# Fitting a nanobody to a BrnT family toxin

A leucine sits in a loop of our target, a bacterial BrnT family toxin, its oily side chain following directly after a pair of acidic aspartates. The starting nanobody gathers around it and lays its CDR3 loop across nearby strands.

Target sequence: MNFEWDINKNISNQQKHGITFEEAQSIFDDLSAIIFEDNRFAYGEYRCIIIGQIYLETIQKYILGVVVYTERADTIRIISARKASKQERRLYE

Starting nanobody: QLQLVESGGGLVQAGGSMRLSCAASRNVSNSVVGWHRQAPGKQRELVAKISSSGIGYADSVKGRFTISRDNTKNTVYLQMNSLKVEDTAVYYCAAADFFGAANYWGQGTQVTVSS

Predicted starting complex, target first:
């Protein structure tokens, strides 16, 4: 499984949310992840949302996160990564 | 769409062994595939998973259970050794398919460990 992202989005995501896209890749190893299509499809772009565990190197622990991604052939393009809200955590539990 | 069909469950004595199989209707090499279980009155829990990056186990089964994959048969196996009464549950094969943006579940197979 291959991953890609916009370098500037990765930098801004780390600044805003404290999560790098390198760290966010770990969510794609979570068998318990919740995956669904983003119904807010815009401008011809298909997006997916995954709620699952992200390993954060800085604290050496998993947190529950939300990753927005799109599929391109055999590659996952990561668009954003953040911590899950309380509401989203209830979906995962 | 992806169909997952479990087989191999049944009754076994404590200390015994059993192998579960999960046949997938298509290639799952780009998915996380594995097993959950649910004992009566309990929450469903992860047992074992296999992905392109590796294999993971719940602490309660480490050293006793082994997950493996045969990609030529689109099948994932769970070898369960040194079974305990506490392993009694319905075992569900599951897949997280990131390219299809969907989770898939089998119908479950009962494993009963008698003392």
């Amino acid at each position: 499984m291959n991953f890609e992202w916009d370098i500037n989005k990765n930098i801004s995501n780390q600044q805003k949310h404290g999560i790098t896209f390198e760290e966010a890749q770990s969510i794609f190893d979570d068998l318990s992840a919740i995956i669904f299509e983003d119904n807010r499809f815009a401008y011809g772009e298909y997006r997916c949302i995954i709620i699952g565990q992200i390993y954060l190197e800085t604290i050496q622990k998993y947190i529950l996160g939300v990753v927005v991604y799109t599929e391109r052939a055999d590659t996952i393009r990561i668009i954003s990564a953040r911590k899950a809200s309380k509401q989203e955590r209830r979906l995962y539990e | 769409q992806l169909q997952l069909v479990e087989s191999g469950g049944g009754l076994v004595q404590a200390g015994g062994s059993m192998r579960l199989s999960c046949a997938a209707s298509r290639n799952v090499s780009n998915s996380v595939v594995g097993w959950h279980r649910q004992a009566p009155g309990k929450q469903r829990e992860l047992v074992a998973k296999i992905s392109s990056s590796g294999i993971g186990y719940a602490d309660s089964v480490k050293g006793r259970f082994t997950i493996s994959r045969d990609n030529t048969k689109n099948t994932v196996y769970l070898q369960m050794n040194s079974l305990k009464v506490e392993d009694t549950a319905v075992y569900y094969c599951a897949a997280a398919d990131f390219f299809g943006a969907a989770n898939y579940w089998g119908q479950g197979t009962q494993v009963t460990v008698s003392s």

Every structure here, and every verdict on whether a mutation helps, hurts or leaves binding alone, is computed rather than measured. Each mutant is built on and compared with the best design so far, the incumbent. Numbering runs sequentially along each chain, not by an antibody scheme, and all mutations are in the nanobody.

## 1. Positions 53 and 101

The first mutant combines S to R at position 53, in CDR2, with A to S at position 101, in CDR3. S53 hydrogen-bonds to target D29, and A101 rests against target C48. The result is a far poorer predicted binder, with no reliable placement on the target to show which mutation is responsible.

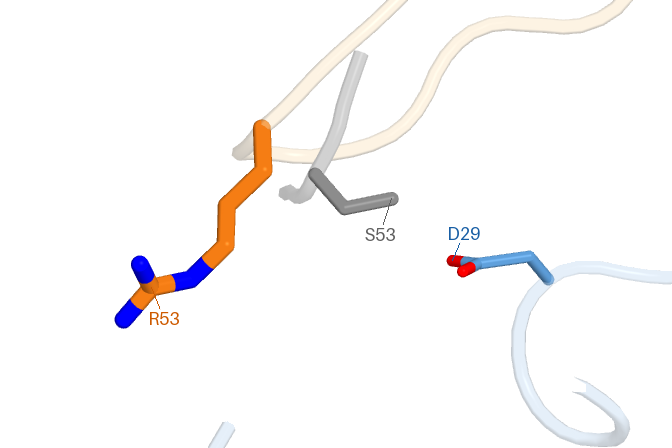
S to R at position 53, overlaid on the earlier pose near target D29, with the old side chain gray, the new orange and the target blue. In every panel, a dashed line is a polar contact in that particular model; the text goes by what most predictions agree on, which may be fewer bonds.

## 2. Position 53

Now S to R at position 53 comes alone, replacing the same partner of target D29. Predicted binding is about unchanged. The arginine forms a salt bridge with D29, hydrogen-bonds to target Q25 and touches target F3. The starting design stays, and suspicion for the previous loss falls on S101.

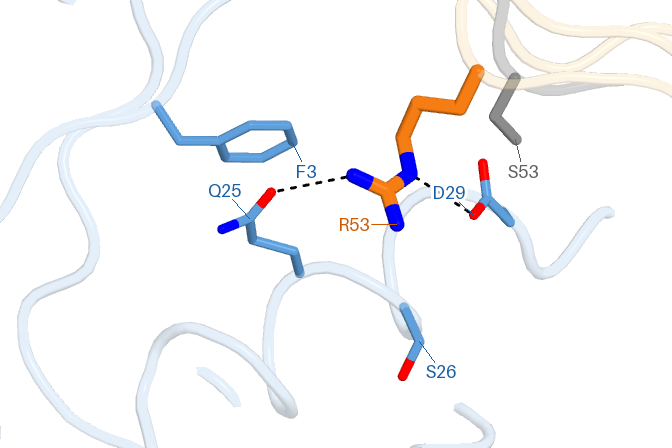
S to R at position 53, with target F3, Q25, S26 and D29.

## 3. Position 101

A to P at position 101 changes the alanine beside target C48. This is a much poorer predicted binder, without a dependable pose. Proline restricts the backbone, perhaps in a way this version of CDR3 cannot accommodate.

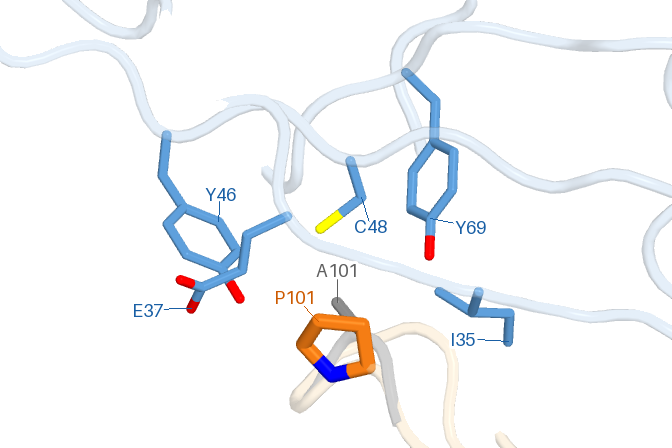
A to P at position 101, with target I35, E37, Y46, C48 and Y69.

## 4. Positions 32 and 33

CDR1 takes V to L at position 32 and V to T at position 33. V32 contacts target D29 and L31, the loop leucine, which V33 only grazes. The pair makes a far better predicted binder and becomes the incumbent.

L32 also reaches target D30, while T33 stays peripheral. Nanobody A94, F98 and A101 pick up target L31, I76 and F36 respectively, though S51 and S53 lose their hydrogen bonds to target D29. Broader packing plausibly outweighs those bonds, but neither mutation can be credited alone.

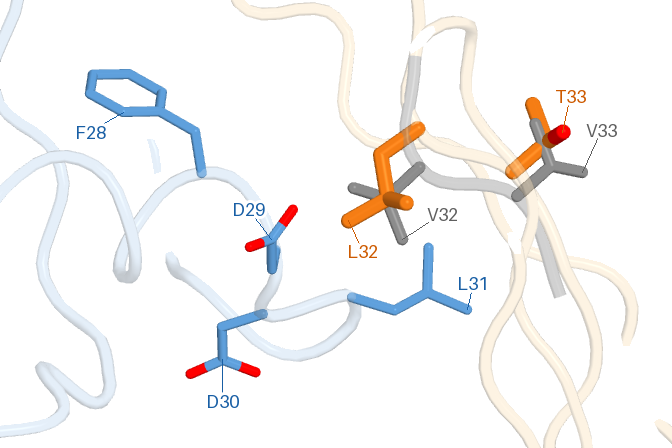
V to L at position 32 and V to T at position 33, with target F28 through L31.

## 5. Position 101

A to P at position 101 returns on the new incumbent, where the alanine touches target F36 and C48. Again the mutant is a far poorer predicted binder. No convincing complex emerges, suggesting that the CDR1 changes do not make proline acceptable.

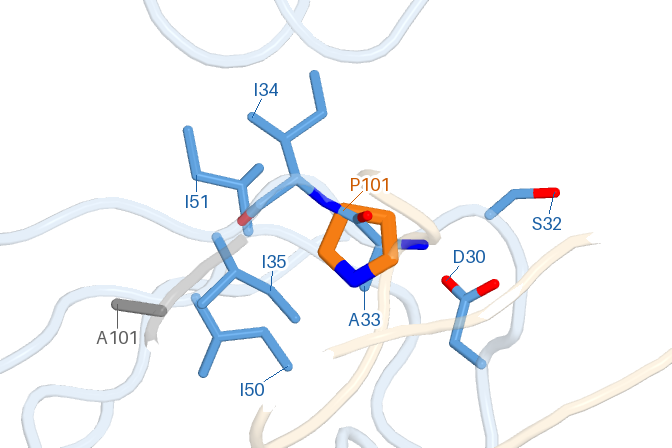
A to P at position 101, overlaid on the earlier pose, with target residues including A33, I35 and I50.

## 6. Position 102

A to Y at position 102 replaces a CDR3 residue that just brushes target I35. Predicted binding falls sharply, and the pose is uncertain. The aromatic ring may need more room than this spot offers.

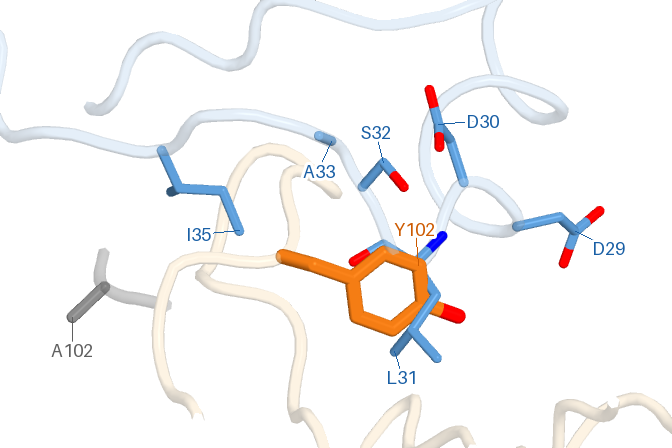
A to Y at position 102, overlaid on the earlier pose, with target D29 through A33 and I35.

## 7. Positions 94 and 98

This CDR3 mutant carries A to L at position 94 and F to M at position 98. A94 touches target L31, while F98 sits among target M1, F28, I35, I50, Y69 and I76. It is a much poorer predicted binder and cannot be placed reliably. Crowding near L31 or losing the ring from that hydrophobic pocket could each explain it.

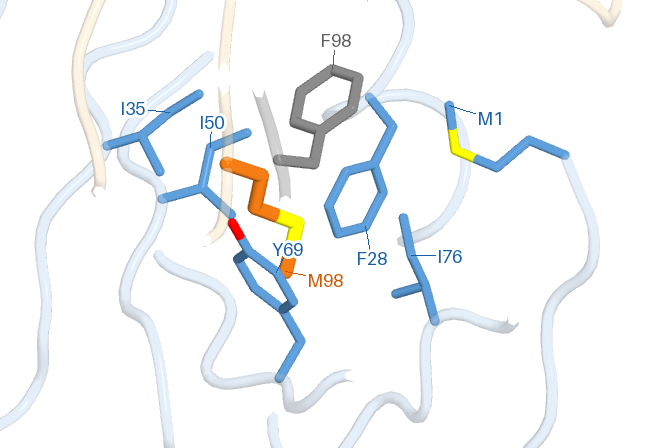
F to M at position 98, overlaid on the earlier pose, with target M1, F28, I35, I50, Y69 and I76.

## 8. Position 99

F to T at position 99 removes a CDR3 ring lying across target E71, D74, T75 and I76. A far poorer predicted binder results, with no trustworthy pose. Threonine is probably too small to cover that surface.

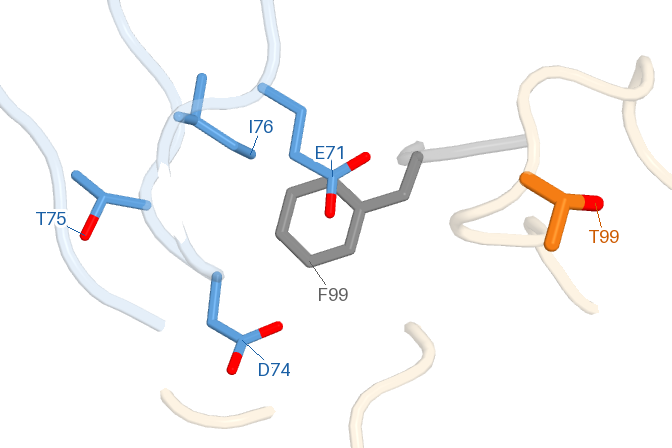
F to T at position 99, overlaid on the earlier pose, with target E71, D74, T75 and I76.

## 9. Positions 96 and 101

A to L at position 96 joins A to P at position 101. A96, also in CDR3, skims target L31 and I35, and A101 contacts target F36 and C48. This mutant is a better predicted binder, and both mutations carry forward.

L96 now presses against L31 and I35, and P101 spans target I35, F36, E37 and C48. Nanobody F98 and N103 give up their packing against I35. Since proline alone did badly, the leucine may settle the loop into a shape that suits it.

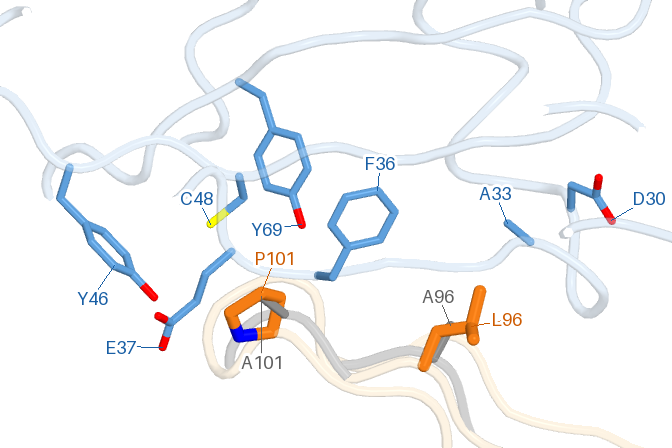
A to L at position 96 and A to P at position 101, with target residues including A33, F36, E37 and C48.

## 10. Position 99

F to L at position 99 swaps the ring, currently against target E71, D74 and I76, for a branched hydrophobe. The mutant is a poorer predicted binder. L99 keeps only E71, which suggests that this surface rewards a ring's breadth as well as its oiliness.

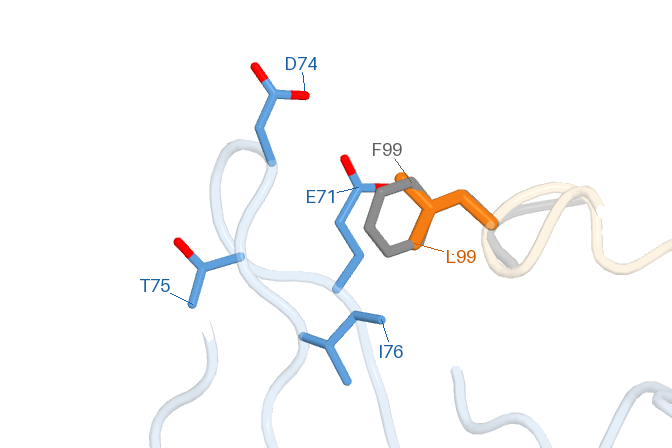
F to L at position 99, with target E71, D74, T75 and I76.

## 11. Positions 53 and 98

Next come S to E at position 53 and F to D at position 98. S53 now scarcely reaches target M1, whereas F98 contacts target M1, F28, I50 and Y69. This is a far poorer predicted binder, its position unresolved. Burying aspartate is probably costly, and the glutamate may also be repelled by target D29.

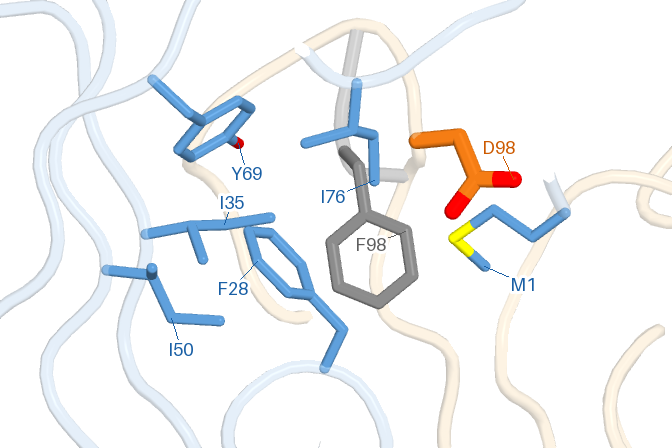
F to D at position 98, overlaid on the earlier pose, with target M1, F28, I35, I50, Y69 and I76.

## 12. Position 98

F to Y at position 98 adds a hydroxyl to the ring in that same pocket. The mutant is a comparable predicted binder, so the incumbent stays. Y98 hydrogen-bonds to the backbone of target F28 and touches target I76, but stops packing against target I50 and Y69. Gains and losses appear to cancel.

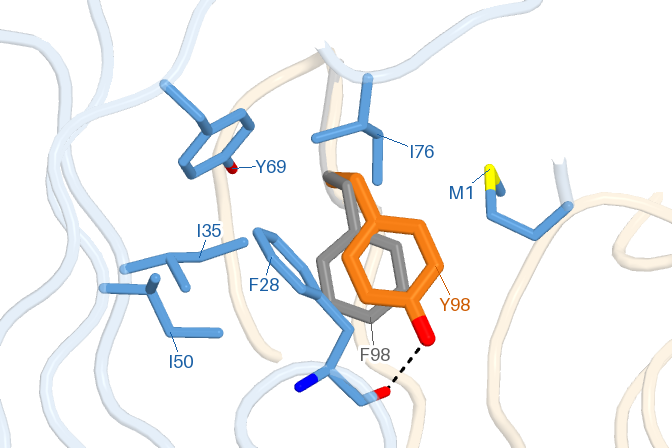
F to Y at position 98, with target M1, F28, I35, I50, Y69 and I76.

## 13. Positions 98 and 99

F to R at position 98 and F to S at position 99 replace the pocket ring and its neighbor over target E71, D74 and I76. The outcome is a much poorer predicted binder with no clear pose. These polar side chains likely cannot replace the aromatic packing, though their effects are not separated.

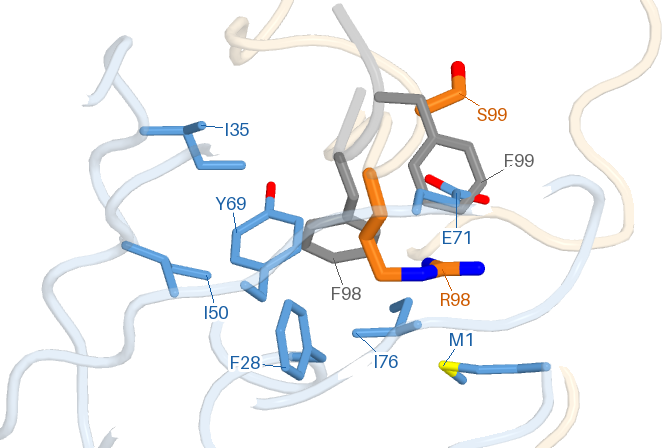
F to R at position 98 and F to S at position 99, with target residues including F28, Y69, E71 and I76.

## 14. Positions 32 and 102

L to V at position 32 accompanies A to Q at position 102. L32 covers target D29 through L31, and A102 lightly touches target I35. Predicted binding drops steeply. V32 loses target D30 and Q102 finds no lasting partner, although nanobody S51 and S53 regain their bonds to D29. Either mutation could be responsible.

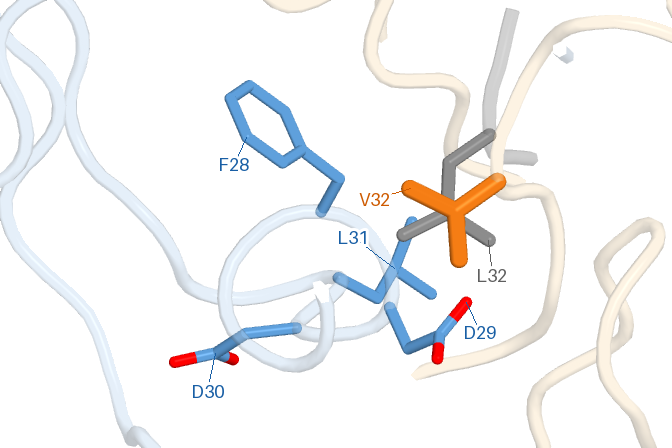
L to V at position 32, with target F28 through L31.

## 15. Position 53

S to R at position 53 is tried with the serine only grazing target M1. This time it yields a better predicted binder, the new incumbent. R53 lies against target M1 and F3, hydrogen-bonds to target Q25 and forms a salt bridge with target D29. In mutant 2, arginine displaced an existing bond to D29. Here serine has little to give up, which may explain the difference.

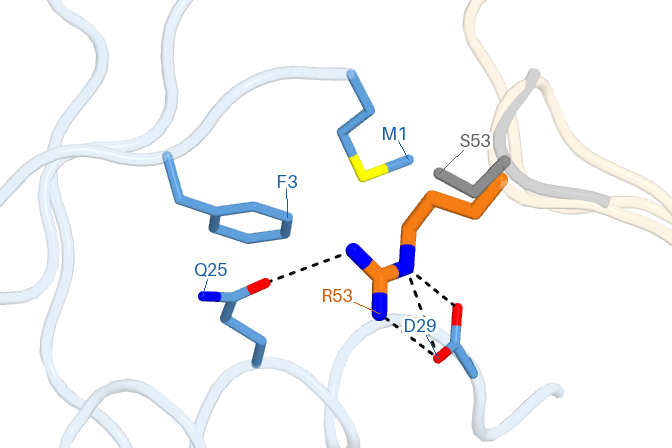
S to R at position 53, with target M1, F3, Q25 and D29.

## 16. Position 31

S to M at position 31 alters a CDR1 residue with no consistent target contact. The mutant is a better predicted binder and takes over as incumbent. M31 has no steady partner on the target either, so contacts do not explain the gain.

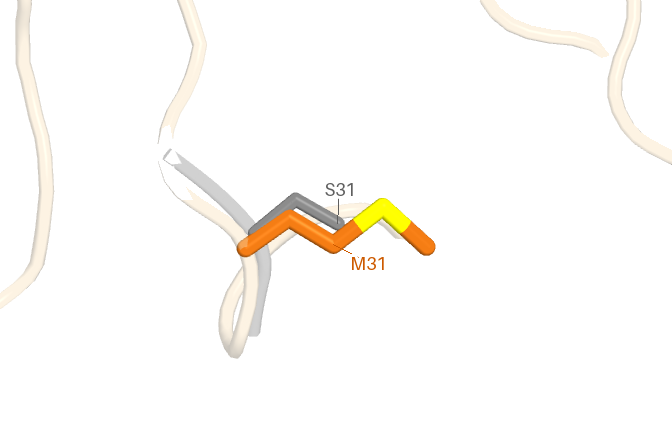
S to M at position 31, with no target residue close enough to draw.

## 17. Position 34

G to A at position 34 adds a methyl group where CDR1 faintly touches target L31. It makes a far poorer predicted binder. A34 does meet L31, but nanobody H36 loses both its contact with that leucine and its hydrogen bond to target S32. Nanobody L32 also loses target D30. The methyl seems to wedge a close fit apart.

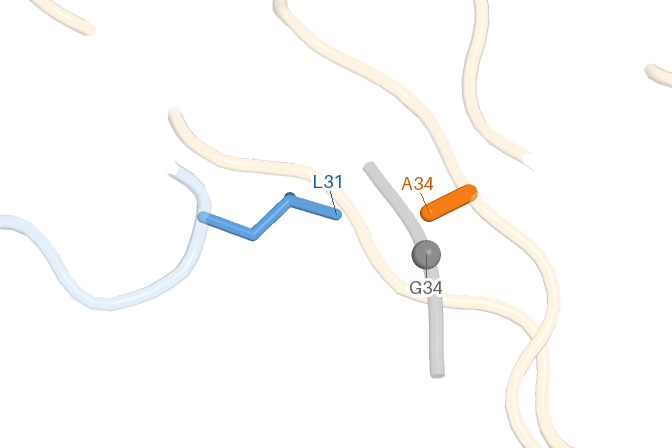
G to A at position 34, with target L31.

## 18. Positions 53 and 97

R to L at position 53 is paired with D to L at position 97, in CDR3. R53 engages target M1, F3, Q25 and D29, while D97 hardly meets target I35. This mutant is a much poorer predicted binder. L53 keeps only M1 and F3, and L97 remains marginal. Losing arginine's polar bonds is a plausible cause, but position 97 may contribute.

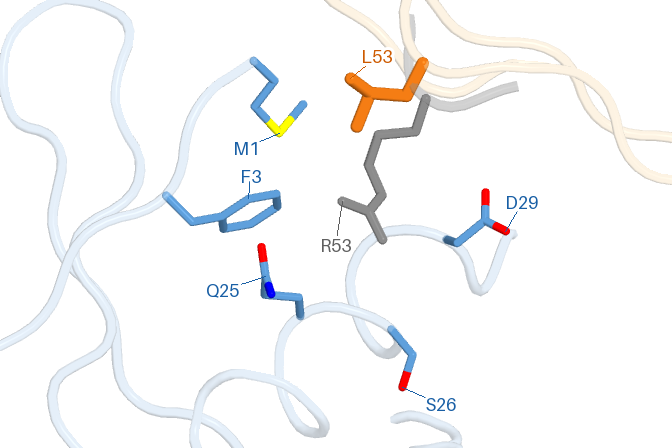
R to L at position 53, with target M1, F3, Q25, S26 and D29.

## What this target wants

The best design is mutant 16, a far better predicted binder than the start, with a confidently modelled interface. It carries M31, L32, T33, R53, L96 and P101.

Final nanobody: QLQLVESGGGLVQAGGSMRLSCAASRNVSNMLTGWHRQAPGKQRELVAKISSRGIGYADSVKGRFTISRDNTKNTVYLQMNSLKVEDTAVYYCAALDFFGPANYWGQGTQVTVSS

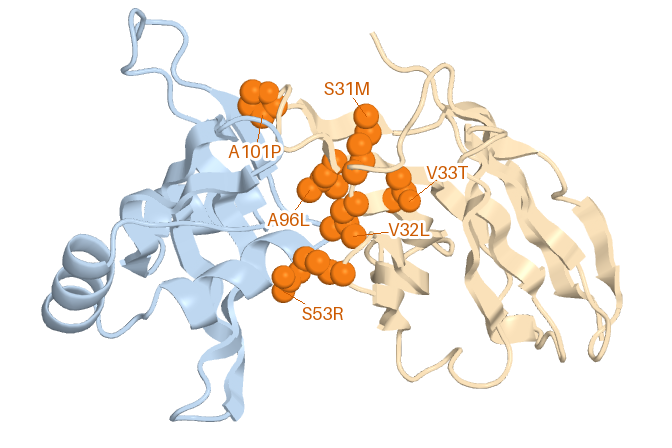
The final complex, with the target pale blue, the nanobody pale orange and side chains that differ from the start as orange spheres.

The predictions favor aromatic rings in CDR3: phenylalanine or tyrosine at 98 for the pocket around target F28, and phenylalanine at 99 for the surface by target E71 and I76. They also favor a snug enclosure of target L31, built from nanobody L32, H36, L46, K49, A94 and L96, with glycine at 34 leaving room.

Other preferences depend on context. P101 is favored only alongside L96, both meeting target I35, whose backbone hydrogen-bonds to nanobody N103. R53 pairs with target D29 and Q25, but helps only in the later design. M31 helps for no visible reason.

The predictions argue against smaller or charged replacements for the rings, added bulk at 34 and, less certainly, serine at 101 or larger residues at 102.